# Editing a nanobody against a Paenibacillus SRPBCC protein

The nanobody covers a patch of a Paenibacillus SRPBCC family protein formed by a loop and helix near the start of the chain, the end of the last helix, and the largely acidic tail beyond it.

Target sequence: MRFEMQSVMNSSPEELWRYLSDTRIFRQVAAPLMTFESMDHKGLPANWAEGKSYKLAMRAFGVVPLGHHSITFVAIDEHSRSVKTRETGLLIRSWRHTMKVVVDSNDKTIFRDELDVRNGLLTWPTFVGAYLFFGYRHWRFKRLIDKGVLAEDRE

Starting nanobody: EVQLVESGGGLVQPGGSLRLSCAASGVTGSITTMGWFRQAPGKGREFVATHKSYSNGGRTNYADSVKGRFTISRDNAGNSVYLQMNSLRAEDTAVYYCLFVILYRDRRYAIYRYWGQGTQVTVSS

In silico complex, binder last:
Amino acid sequence: MRFEMQSVMNSSPEELWRYLSDTRIFRQVAAPLMTFESMDHKGLPANWAEGKSYKLAMRAFGVVPLGHHSITFVAIDEHSRSVKTRETGLLIRSWRHTMKVVVDSNDKTIFRDELDVRNGLLTWPTFVGAYLFFGYRHWRFKRLIDKGVLAEDRE
Amino acid sequence: EVQLVESGGGLVQPGGSLRLSCAASGVTGSITTMGWFRQAPGKGREFVATHKSYSNGGRTNYADSVKGRFTISRDNAGNSVYLQMNSLRAEDTAVYYCLFVILYRDRRYAIYRYWGQGTQVTVSS
């Protein structure tokens, strides 16, 4: 099953692209609905790296364990501002995710998520859960961008 | 080195007005956001208003508690942000901090927040 979701973001495309590369912001935008903790004792690097896989423990509302989740960053294209991931988990067989930063004809910055999920008999429930999660993620990302709270403090 | 200088705080009666100013110096990157946060004693730092400085026009955002009473504006030439505070109430008493968010292309697109030292606003009869 496939869907596409997009939102207008009140940022430059460069600002939004920098936020998408940041592993801290990934976790910040998902919380508190979904929390992700690195299973590597060294934690996550500051930025996602092309060709790397990251193993995460996933929890709903910070408390309900949803098992292990593996995210592979298949491609990170700076020119097209596109990130492609392939994700797997205990109950997830195929999860192909693309994030894009697009500028429309009116110079508006667009955040676009594209998802192709296939999970056998669980495909429909997985698709509904993903749709709701991405809806939350788009709403929260926009809210945090508007408040200017995603950047790190300069110390 | 980026430095933020706040001014305009003080003591004012309920219903009064103040205008806060914040000027940035030493800016070598692109300013993406200017704004104001406030902190009352014993509370966390609270969002007040932002002005997003991308493309033409920009966009302003306000906390619900200040909509219609506070106005954020900027001076394009001087890298300055202003907060006009009207119809002030006792609950507006706080230390007000200005915020600048700056993007640096030459530093792998680093984005940092810079805070001012704060200026006290006291609304009391």
């Amino acid at each position: 099953m496939r869907f596409e979701m997009q939102s207008v973001m009140n940022s430059s495309p460069e600002e939004l692209w920098r936020y998408l590369s940041d592993t801290r912001i990934f976790r910040q935008v998902a919380a508190p609905l979904m929390t992700f903790e690195s299973m590597d004792h060294k934690g996550l690097p500051a930025n996602w790296a092309e060709g790397k896989s990251y193993k995460l423990a996933m929890r709903a509302f910070g408390v309900v364990p949803l098992g292990h989740h593996s995210i592979t960053f298949v491609a990170i294209d700076e020119h097209s501002r596109s990130v492609k991931t392939r994700e797997t988990g205990l109950l997830i067989r195929s999860w192909r995710h693309t994030m894009k930063v697009v500028v429309d004809s009116n110079d508006k910055t667009i955040f676009r998520d594209e998802l192709d999920v296939r999970n056998g008999l669980l495909t429909w429930p997985t698709f509904v859960g993903a749709y709701l999660f991405f809806g939350y993620r788009h709403w929260r990302f926009k809210r945090l961008i508007d408040k200017g709270v995603l950047a790190e403090d300069r110390e | 080195e980026v430095q933020l200088v706040e001014s305009g705080g003080g003591l004012v009666q309920p219903g009064g007005s103040l205008r806060l100013s914040c000027a940035a110096s030493g800016v070598t990157g692109s300013i993406t956001t200017m704004g104001w946060f406030r902190q009352a004693p014993g509370k966390g730092r609270e969002f007040v208003a932002t002005h997003k400085s991308y493309s033409n026009g920009g966009r302003t955002n306000y906390a619900d508690s200040v909509k219609g009473r506070f106005t954020i504006s900027r001076d394009n030439a001087g890298n300055s942000v202003y907060l006009q505070m009207n119809s002030l109430r006792a609950e507006d008493t706080a230390v007000y901090y200005c915020l600048f968010v700056i993007l640096y292309r030459d530093r792998r697109y680093a984005i940092y927040r810079y805070w001012g030292q704060g200026t006290q606003v006291t609304v009391s009869s």

All structures and binding effects described here are computed, and none has been measured. Numbering runs sequentially along each chain, without an antibody scheme. A script chooses the edits, and each variant is compared with the working design, the best so far. Edited residues always belong to the binder, and the partners they touch to the target.

## Lysine 52 to serine, tyrosine 54 to phenylalanine, arginine 113 to leucine

In CDR2, Lys52 salt-bridges to target Glu15 and hydrogen-bonds to the Ile145 backbone, while Tyr54 covers the Asn10–Ser12 loop. Arg113, in CDR3, follows the tail and pairs with Asp153. Predicted affinity falls sharply, and no reliable pose emerges. Losing both positive charges could be responsible, though the edits cannot be separated.

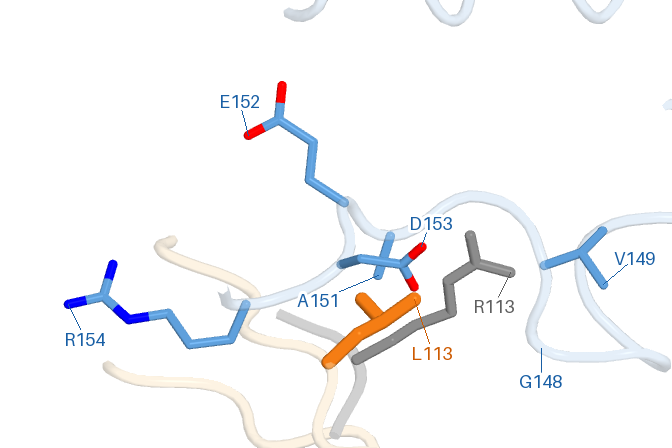
Arginine 113 to leucine, overlaid on the earlier pose near target Glu152 and Asp153, with the old side chain gray, the new orange and the target blue. The close-ups each come from a single predicted structure, whose polar contacts are dashed; the text follows the consensus of the predictions, so the two can differ.

## Threonine 50 to glutamine, tyrosine 109 to phenylalanine

Thr50 hydrogen-bonds to the backbone of target Asp146 and touches Lys147; Tyr109 lies against Glu14 and Arg18. This variant is expected to be a much weaker binder, with no dependable placement. Glutamine may be too long for a site so close to the target's backbone.

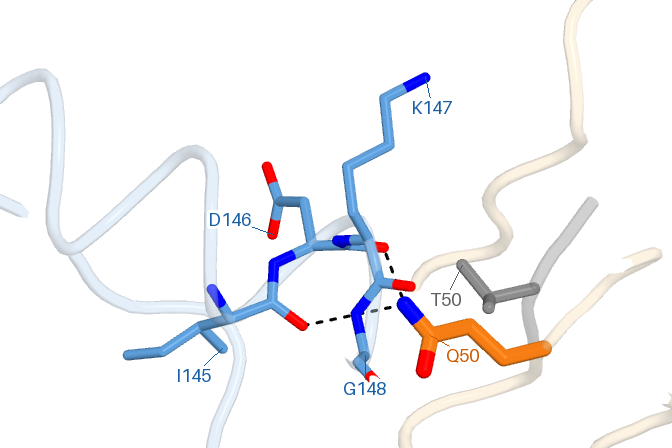
Threonine 50 to glutamine, near target Asp146 and Lys147.

## Tyrosine 54 to phenylalanine, glycine 57 to asparagine

Tyr54 rests on target Asn10, Ser11 and Ser12, whereas its CDR2 neighbor Gly57 has no lasting partner. Predicted affinity rises, and both edits enter the working design. Phe54 covers the same loop, so the hydroxyl looks dispensable. Asn57 stays off the target, and binder Lys52 loses its salt bridge. These contacts leave the gain unexplained.

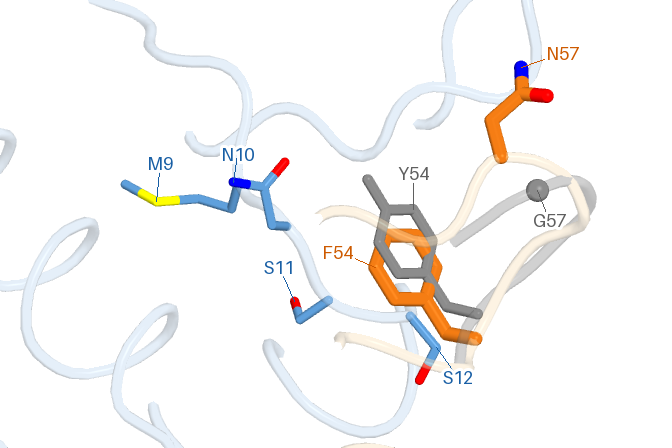
Tyrosine 54 to phenylalanine and glycine 57 to asparagine, with target Asn10 to Ser12.

## Threonine 50 to serine, phenylalanine 54 to asparagine

Thr50 meets target Asp146 and Lys147, and Phe54 spans the Asn10–Ser12 loop. The pair is expected to reduce affinity. Ser50 keeps the backbone hydrogen bond but loses Lys147, and Asn54 reaches only Ser11. New polar contacts elsewhere, including the restored salt bridge from binder Lys52, apparently cannot make up for the lost packing.

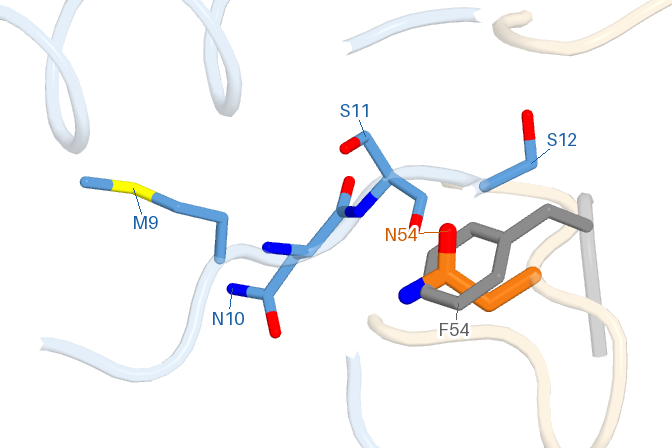
Phenylalanine 54 to asparagine, beside target Asn10 to Ser12.

## Phenylalanine 54 to leucine, arginine 105 to glutamate, tyrosine 112 to leucine

Phe54 lies over the target's early loop; in CDR3, Arg105 grazes Glu14 and Tyr112 leans on Arg154. The result is expected to be a weaker binder. Leu54 only brushes Ser11 and Ser12, Glu105 has no stable partner, and Leu112 trades Arg154 for slight contact with Ala151 and Glu152. Leucines probably cover these surfaces less well than flat rings.

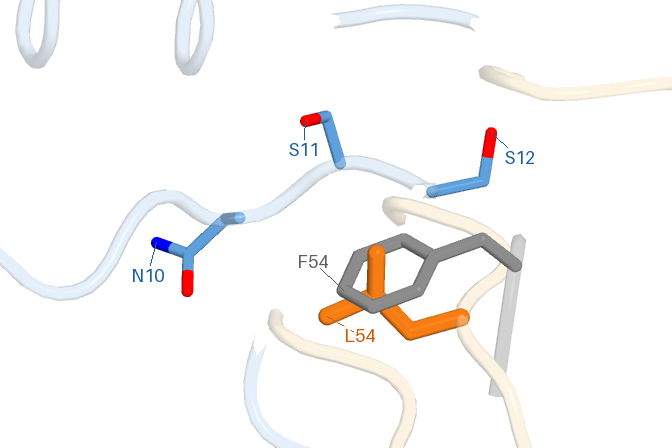
Phenylalanine 54 to leucine, beside target Asn10 to Ser12.

## Threonine 32 to glutamate, tyrosine 109 to tryptophan, tyrosine 112 to arginine

Thr32, in CDR1, touches target Glu15, Tyr109 meets Glu14 and Arg18, and Tyr112 meets Arg154. Predicted affinity is about unchanged, so the working design stands. Glu32 hydrogen-bonds to Ser12 but brings like charge near Glu15, Trp109 keeps only Arg18, and Arg112 salt-bridges to Glu152. Gains and losses may cancel.

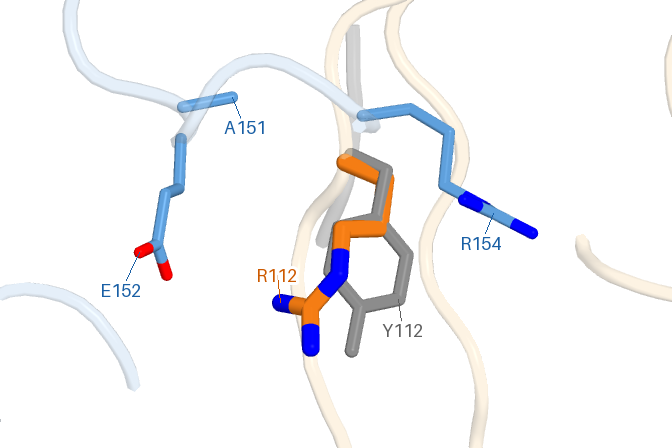
Tyrosine 112 to arginine, with target Ala151, Glu152 and Arg154.

## Threonine 32 to valine, lysine 52 to leucine, arginine 113 to tyrosine

Thr32 sits against target Glu15, Lys52 contacts Asn10 and the Ile145 backbone, and Arg113 grips the tail. Together the edits are expected to reduce affinity greatly, and the binder cannot be placed with confidence. Tyrosine cannot form the salt bridge to Asp153, which is one plausible cause.

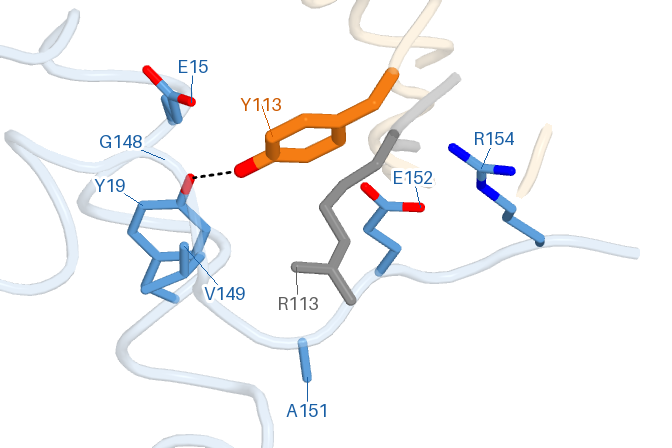
Arginine 113 to tyrosine, near target Val149, Ala151 and Glu152.

## Arginine 59 to asparagine, isoleucine 111 to methionine, tyrosine 112 to phenylalanine

Arg59, in CDR2, touches target Asn10. Ile111 nestles among Glu15, Arg18, Tyr19 and Ala151, with Tyr112 alongside on Arg154. Predicted affinity falls steeply. Asn59 hydrogen-bonds to Asn10 and Phe112 retains Arg154, but Met111 loses Arg18 and Ala151 while gaining a backbone bond to Glu152. A long, unbranched side chain may fit this hollow poorly.

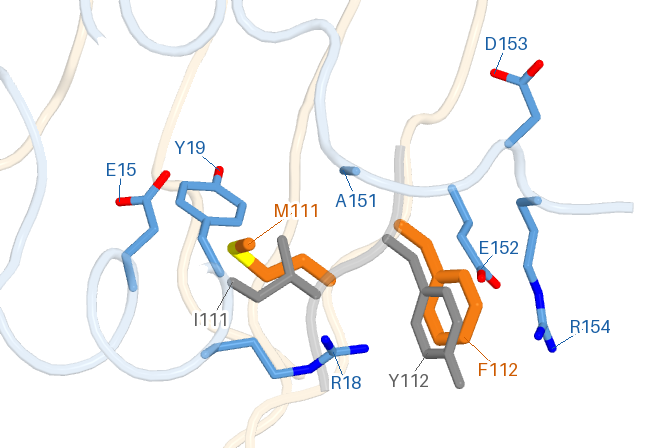
Isoleucine 111 to methionine and tyrosine 112 to phenylalanine, with target Glu15, Tyr19 and Arg154.

## Lysine 52 to tyrosine

Lys52 lies against target Asn10 and hydrogen-bonds to the Ile145 backbone. This edit alone is expected to reduce affinity greatly. The binder adopts a different pose, with Tyr52 against Ser11 and Ser12 and bonded to the Ser11 backbone. The ring probably does not fit the original space.

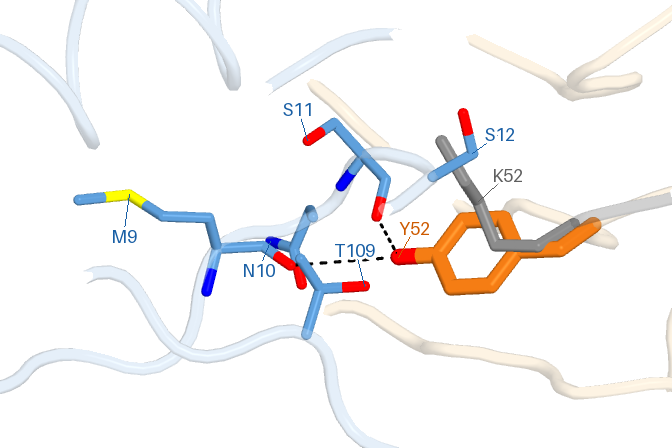
Lysine 52 to tyrosine, with the old binder overlaid on the variant's pose near target Ser11 and Ser12.

## Isoleucine 111 to valine

Ile111 occupies the hollow lined by target Glu15, Arg18, Tyr19 and Ala151. The edit is expected to enhance affinity and joins the working design. Val111 keeps the same partners, while binder Thr32 gains a hydrogen bond to Glu15 and binder Arg59 leaves Asn10. Being shorter but still branched, valine may let the binder settle more comfortably against the helix.

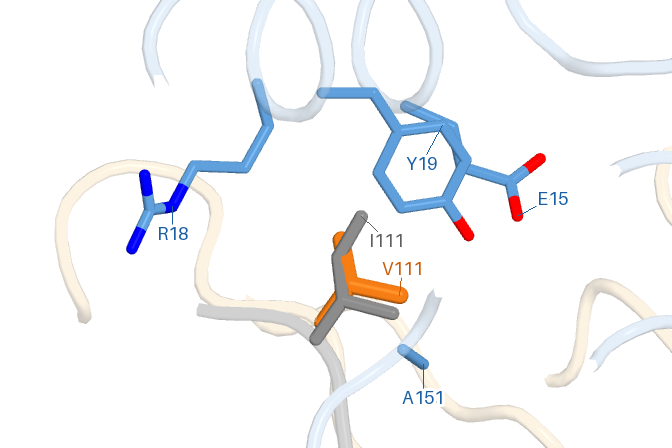
Isoleucine 111 to valine, among target Glu15, Arg18, Tyr19 and Ala151.

## Threonine 32 to tyrosine, phenylalanine 54 to leucine

Thr32 now hydrogen-bonds to target Glu15, and Phe54 covers Asn10 through Ser12. A far weaker binder is expected, and no convincing pose is found. Tyrosine may crowd Glu15, and leucine at 54 has already appeared in a variant with lower predicted affinity.

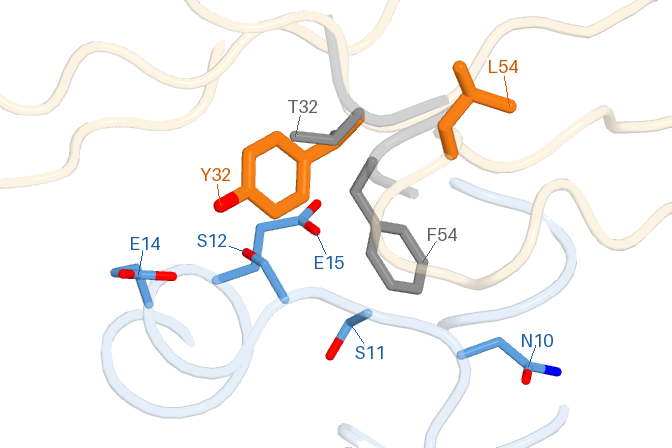
Threonine 32 to tyrosine and phenylalanine 54 to leucine, overlaid on the earlier pose near target Ser12 and Glu15.

## Lysine 52 to isoleucine, asparagine 57 to glycine, valine 111 to isoleucine

Lys52 bonds to the backbones of target Asn10 and Ile145, Asn57 has no regular partner, and Val111 fills the hollow by Tyr19. Predicted affinity falls a long way. Ile52 touches Asn10 and Asp146 without those bonds, Gly57 stays clear, and Ile111 keeps the hollow. Undoing the valine edit probably contributes, and the effect of Ile52 cannot be isolated.

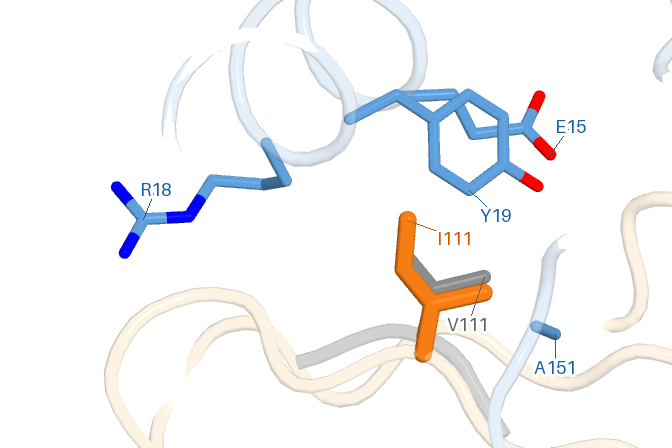
Valine 111 to isoleucine, among target Glu15, Arg18, Tyr19 and Ala151.

## Threonine 32 to phenylalanine, arginine 108 to serine, tyrosine 114 to arginine

Thr32 bonds to target Glu15; in CDR3, Arg108 skims Arg18 and Tyr114 rests against Arg154. These edits are expected to reduce affinity severely, leaving the pose uncertain. A ring at 32 may again be too bulky, and Arg114 could repel target Arg154.

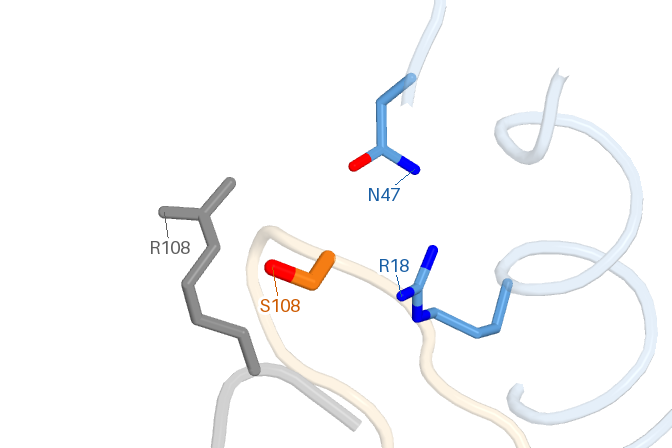
Arginine 108 to serine, overlaid on the earlier pose near target Arg18 and Asn47.

## Lysine 52 to glutamine, arginine 107 to glutamine, tyrosine 109 to glutamate

Lys52 links the backbones of target Asn10 and Ile145, Arg107 in CDR3 sits near the like-charged Arg154, and Tyr109 touches Glu14. Predicted affinity falls heavily. Gln52 preserves the hydrogen bonds and Gln107 removes the charge conflict, but Glu109 sets an acid against Glu14. That repulsion is a likely contributor.

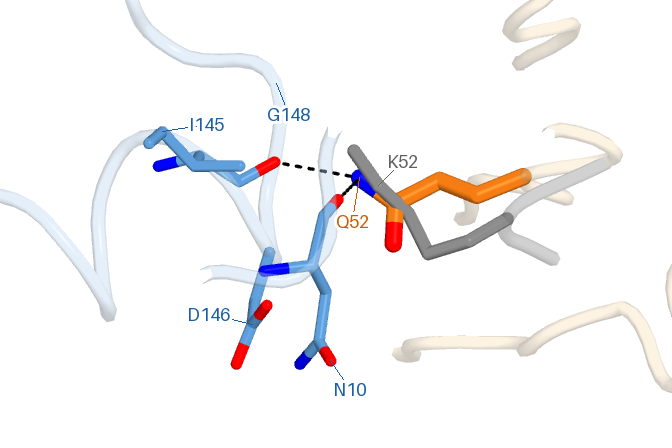
Lysine 52 to glutamine, with target Asn10 and Ile145.

## Lysine 52 to arginine, phenylalanine 54 to tyrosine, valine 111 to isoleucine

Lys52 bonds to target Asn10 and Ile145, Phe54 covers the early loop, and Val111 sits by Tyr19. The variant is expected to be a much weaker binder. Yet Arg52 keeps those bonds and salt-bridges to Glu15, Tyr54 shifts toward Pro13 and bonds to target Thr109, and Ile111 retains its partners. The contacts do not explain the loss, though two adopted edits are reversed.

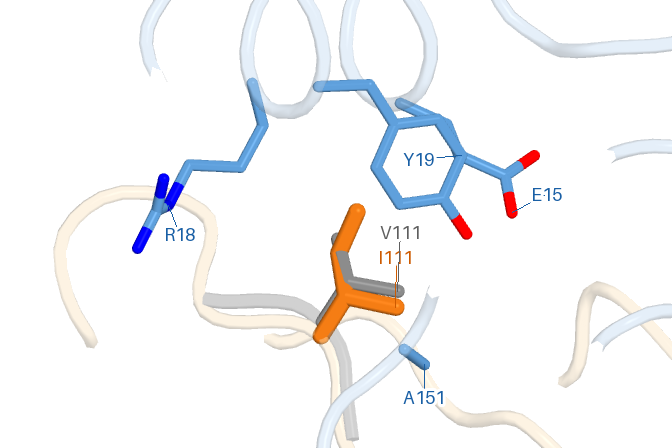
Valine 111 to isoleucine, with target Glu15, Arg18, Tyr19 and Ala151.

## Valine 101 to leucine

Val101, in CDR3, lightly touches target Glu15, Tyr19, Gly148 and Ala151. Predicted affinity holds roughly level, and the edit is not kept. Leu101 sits more firmly against Gly148 and Ala151, but binder Arg113 loses its bond to the Ala151 backbone, perhaps offsetting the gain.

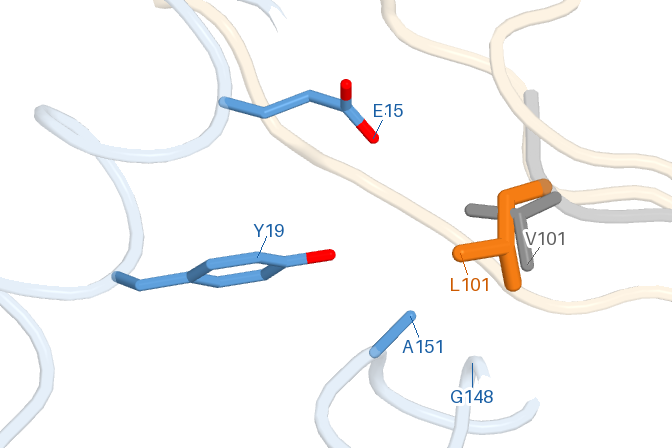
Valine 101 to leucine, near target Gly148 and Ala151.

## Lysine 52 to isoleucine, leucine 99 to valine, aspartate 106 to serine

Lys52 bonds to the backbones of target Asn10 and Ile145. In CDR3, Leu99 brushes Lys147 and Gly148, and Asp106 has no consistent partner. The combination is expected to enhance affinity and becomes the working design.

Ile52 simply rests against Asn10, while Val99 and Ser106 stay off the target. Binder Val101, Leu103 and Tyr109 gain packing with Ala151, Glu14 and Trp17 respectively, although binder Arg113 loses its hold on Val149 and its bond to Ala151. CDR3 may seat better, perhaps helped by shedding a negative charge near an acidic surface. Since Ile52 also appears in a variant with much lower predicted affinity, its value may depend on context.

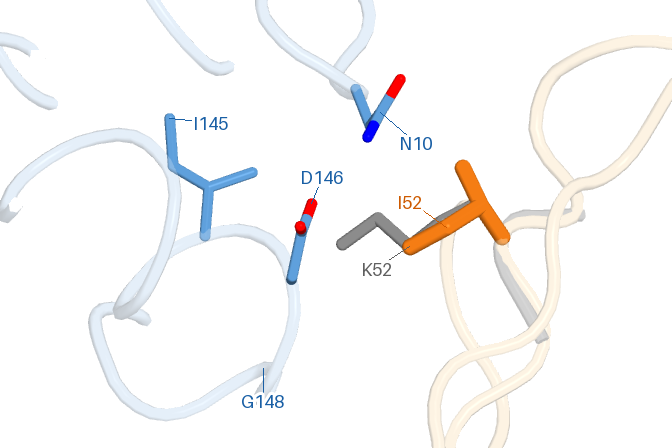
Lysine 52 to isoleucine, with target Asn10, Ile145 and Asp146.

## Threonine 50 to leucine, tyrosine 109 to glutamine, valine 111 to arginine

Thr50 bonds to target Asp146, Tyr109 spreads over Glu14, Trp17 and Arg18, and Val111 tucks against Glu15, Arg18 and Tyr19. Predicted affinity falls drastically, and no credible pose remains. Leucine cannot make threonine's hydrogen bond, glutamine lacks the ring, and arginine probably overfills the hollow beside target Arg18.

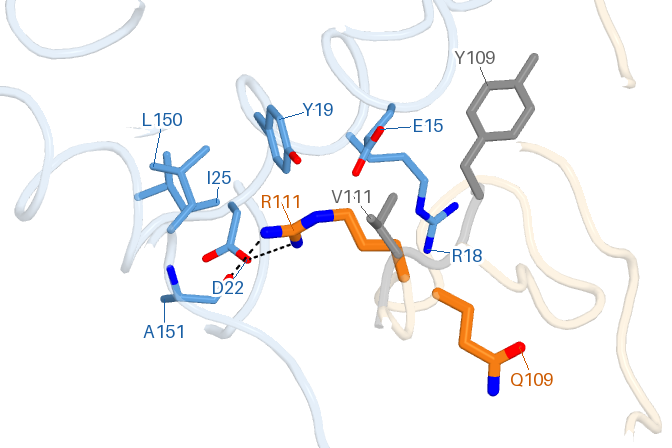
Valine 111 to arginine and tyrosine 109 to glutamine, overlaid on the earlier pose near target Arg18 and Tyr19.

## What this target wants from a binder

The best design overall carries Ile52, Phe54, Asn57, Val99, Ser106 and Val111. Its interface is confidently modelled, and it is expected to be a far stronger binder than the starting nanobody.

Final nanobody: EVQLVESGGGLVQPGGSLRLSCAASGVTGSITTMGWFRQAPGKGREFVATHISFSNNGRTNYADSVKGRFTISRDNAGNSVYLQMNSLRAEDTAVYYCVFVILYRSRRYAVYRYWGQGTQVTVSS

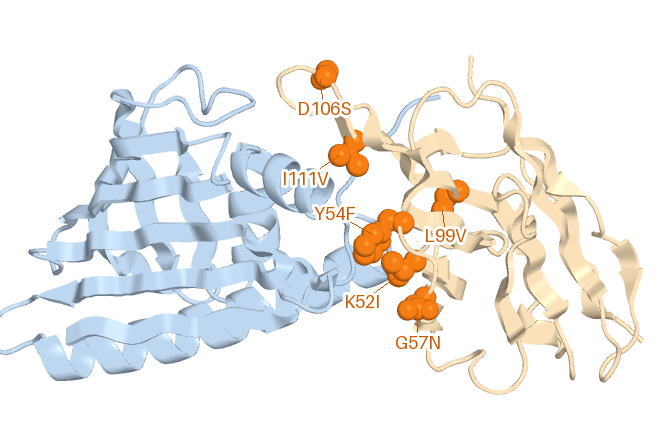
The final complex, with the target pale blue, the binder pale orange and the changed side chains as orange spheres.

Along the target's early loop and helix, the predictions favor phenylalanine at binder position 54 over Asn10–Ser12, tyrosine at 109 across Glu14, Trp17 and Arg18, and a small, branched valine at 111 beside Tyr19. Threonines at 32 and 50 offer short hydrogen-bonding side chains to target Glu15 and the Asp146 backbone. Position 52 can do without a charge, accepting isoleucine in the right company.

The target's tail is held by backbone pairing with CDR3, by binder Arg113 and Trp115 at Asp153, and by binder Tyr112 and Tyr114 against Arg154. Framework Phe37, Phe47 and Asn61 meet target Val149, Lys147 and Asp146.

The predictions argue against rings at binder positions 32 and 52, larger side chains at 50 and 111, an acid at 109, and replacing Phe54 or Arg113. Only tyrosine at 52 and the isoleucine–valine exchange at 111 are tested alone, so the other warnings are less certain. Overall, a snug fit appears to count for more than added salt bridges.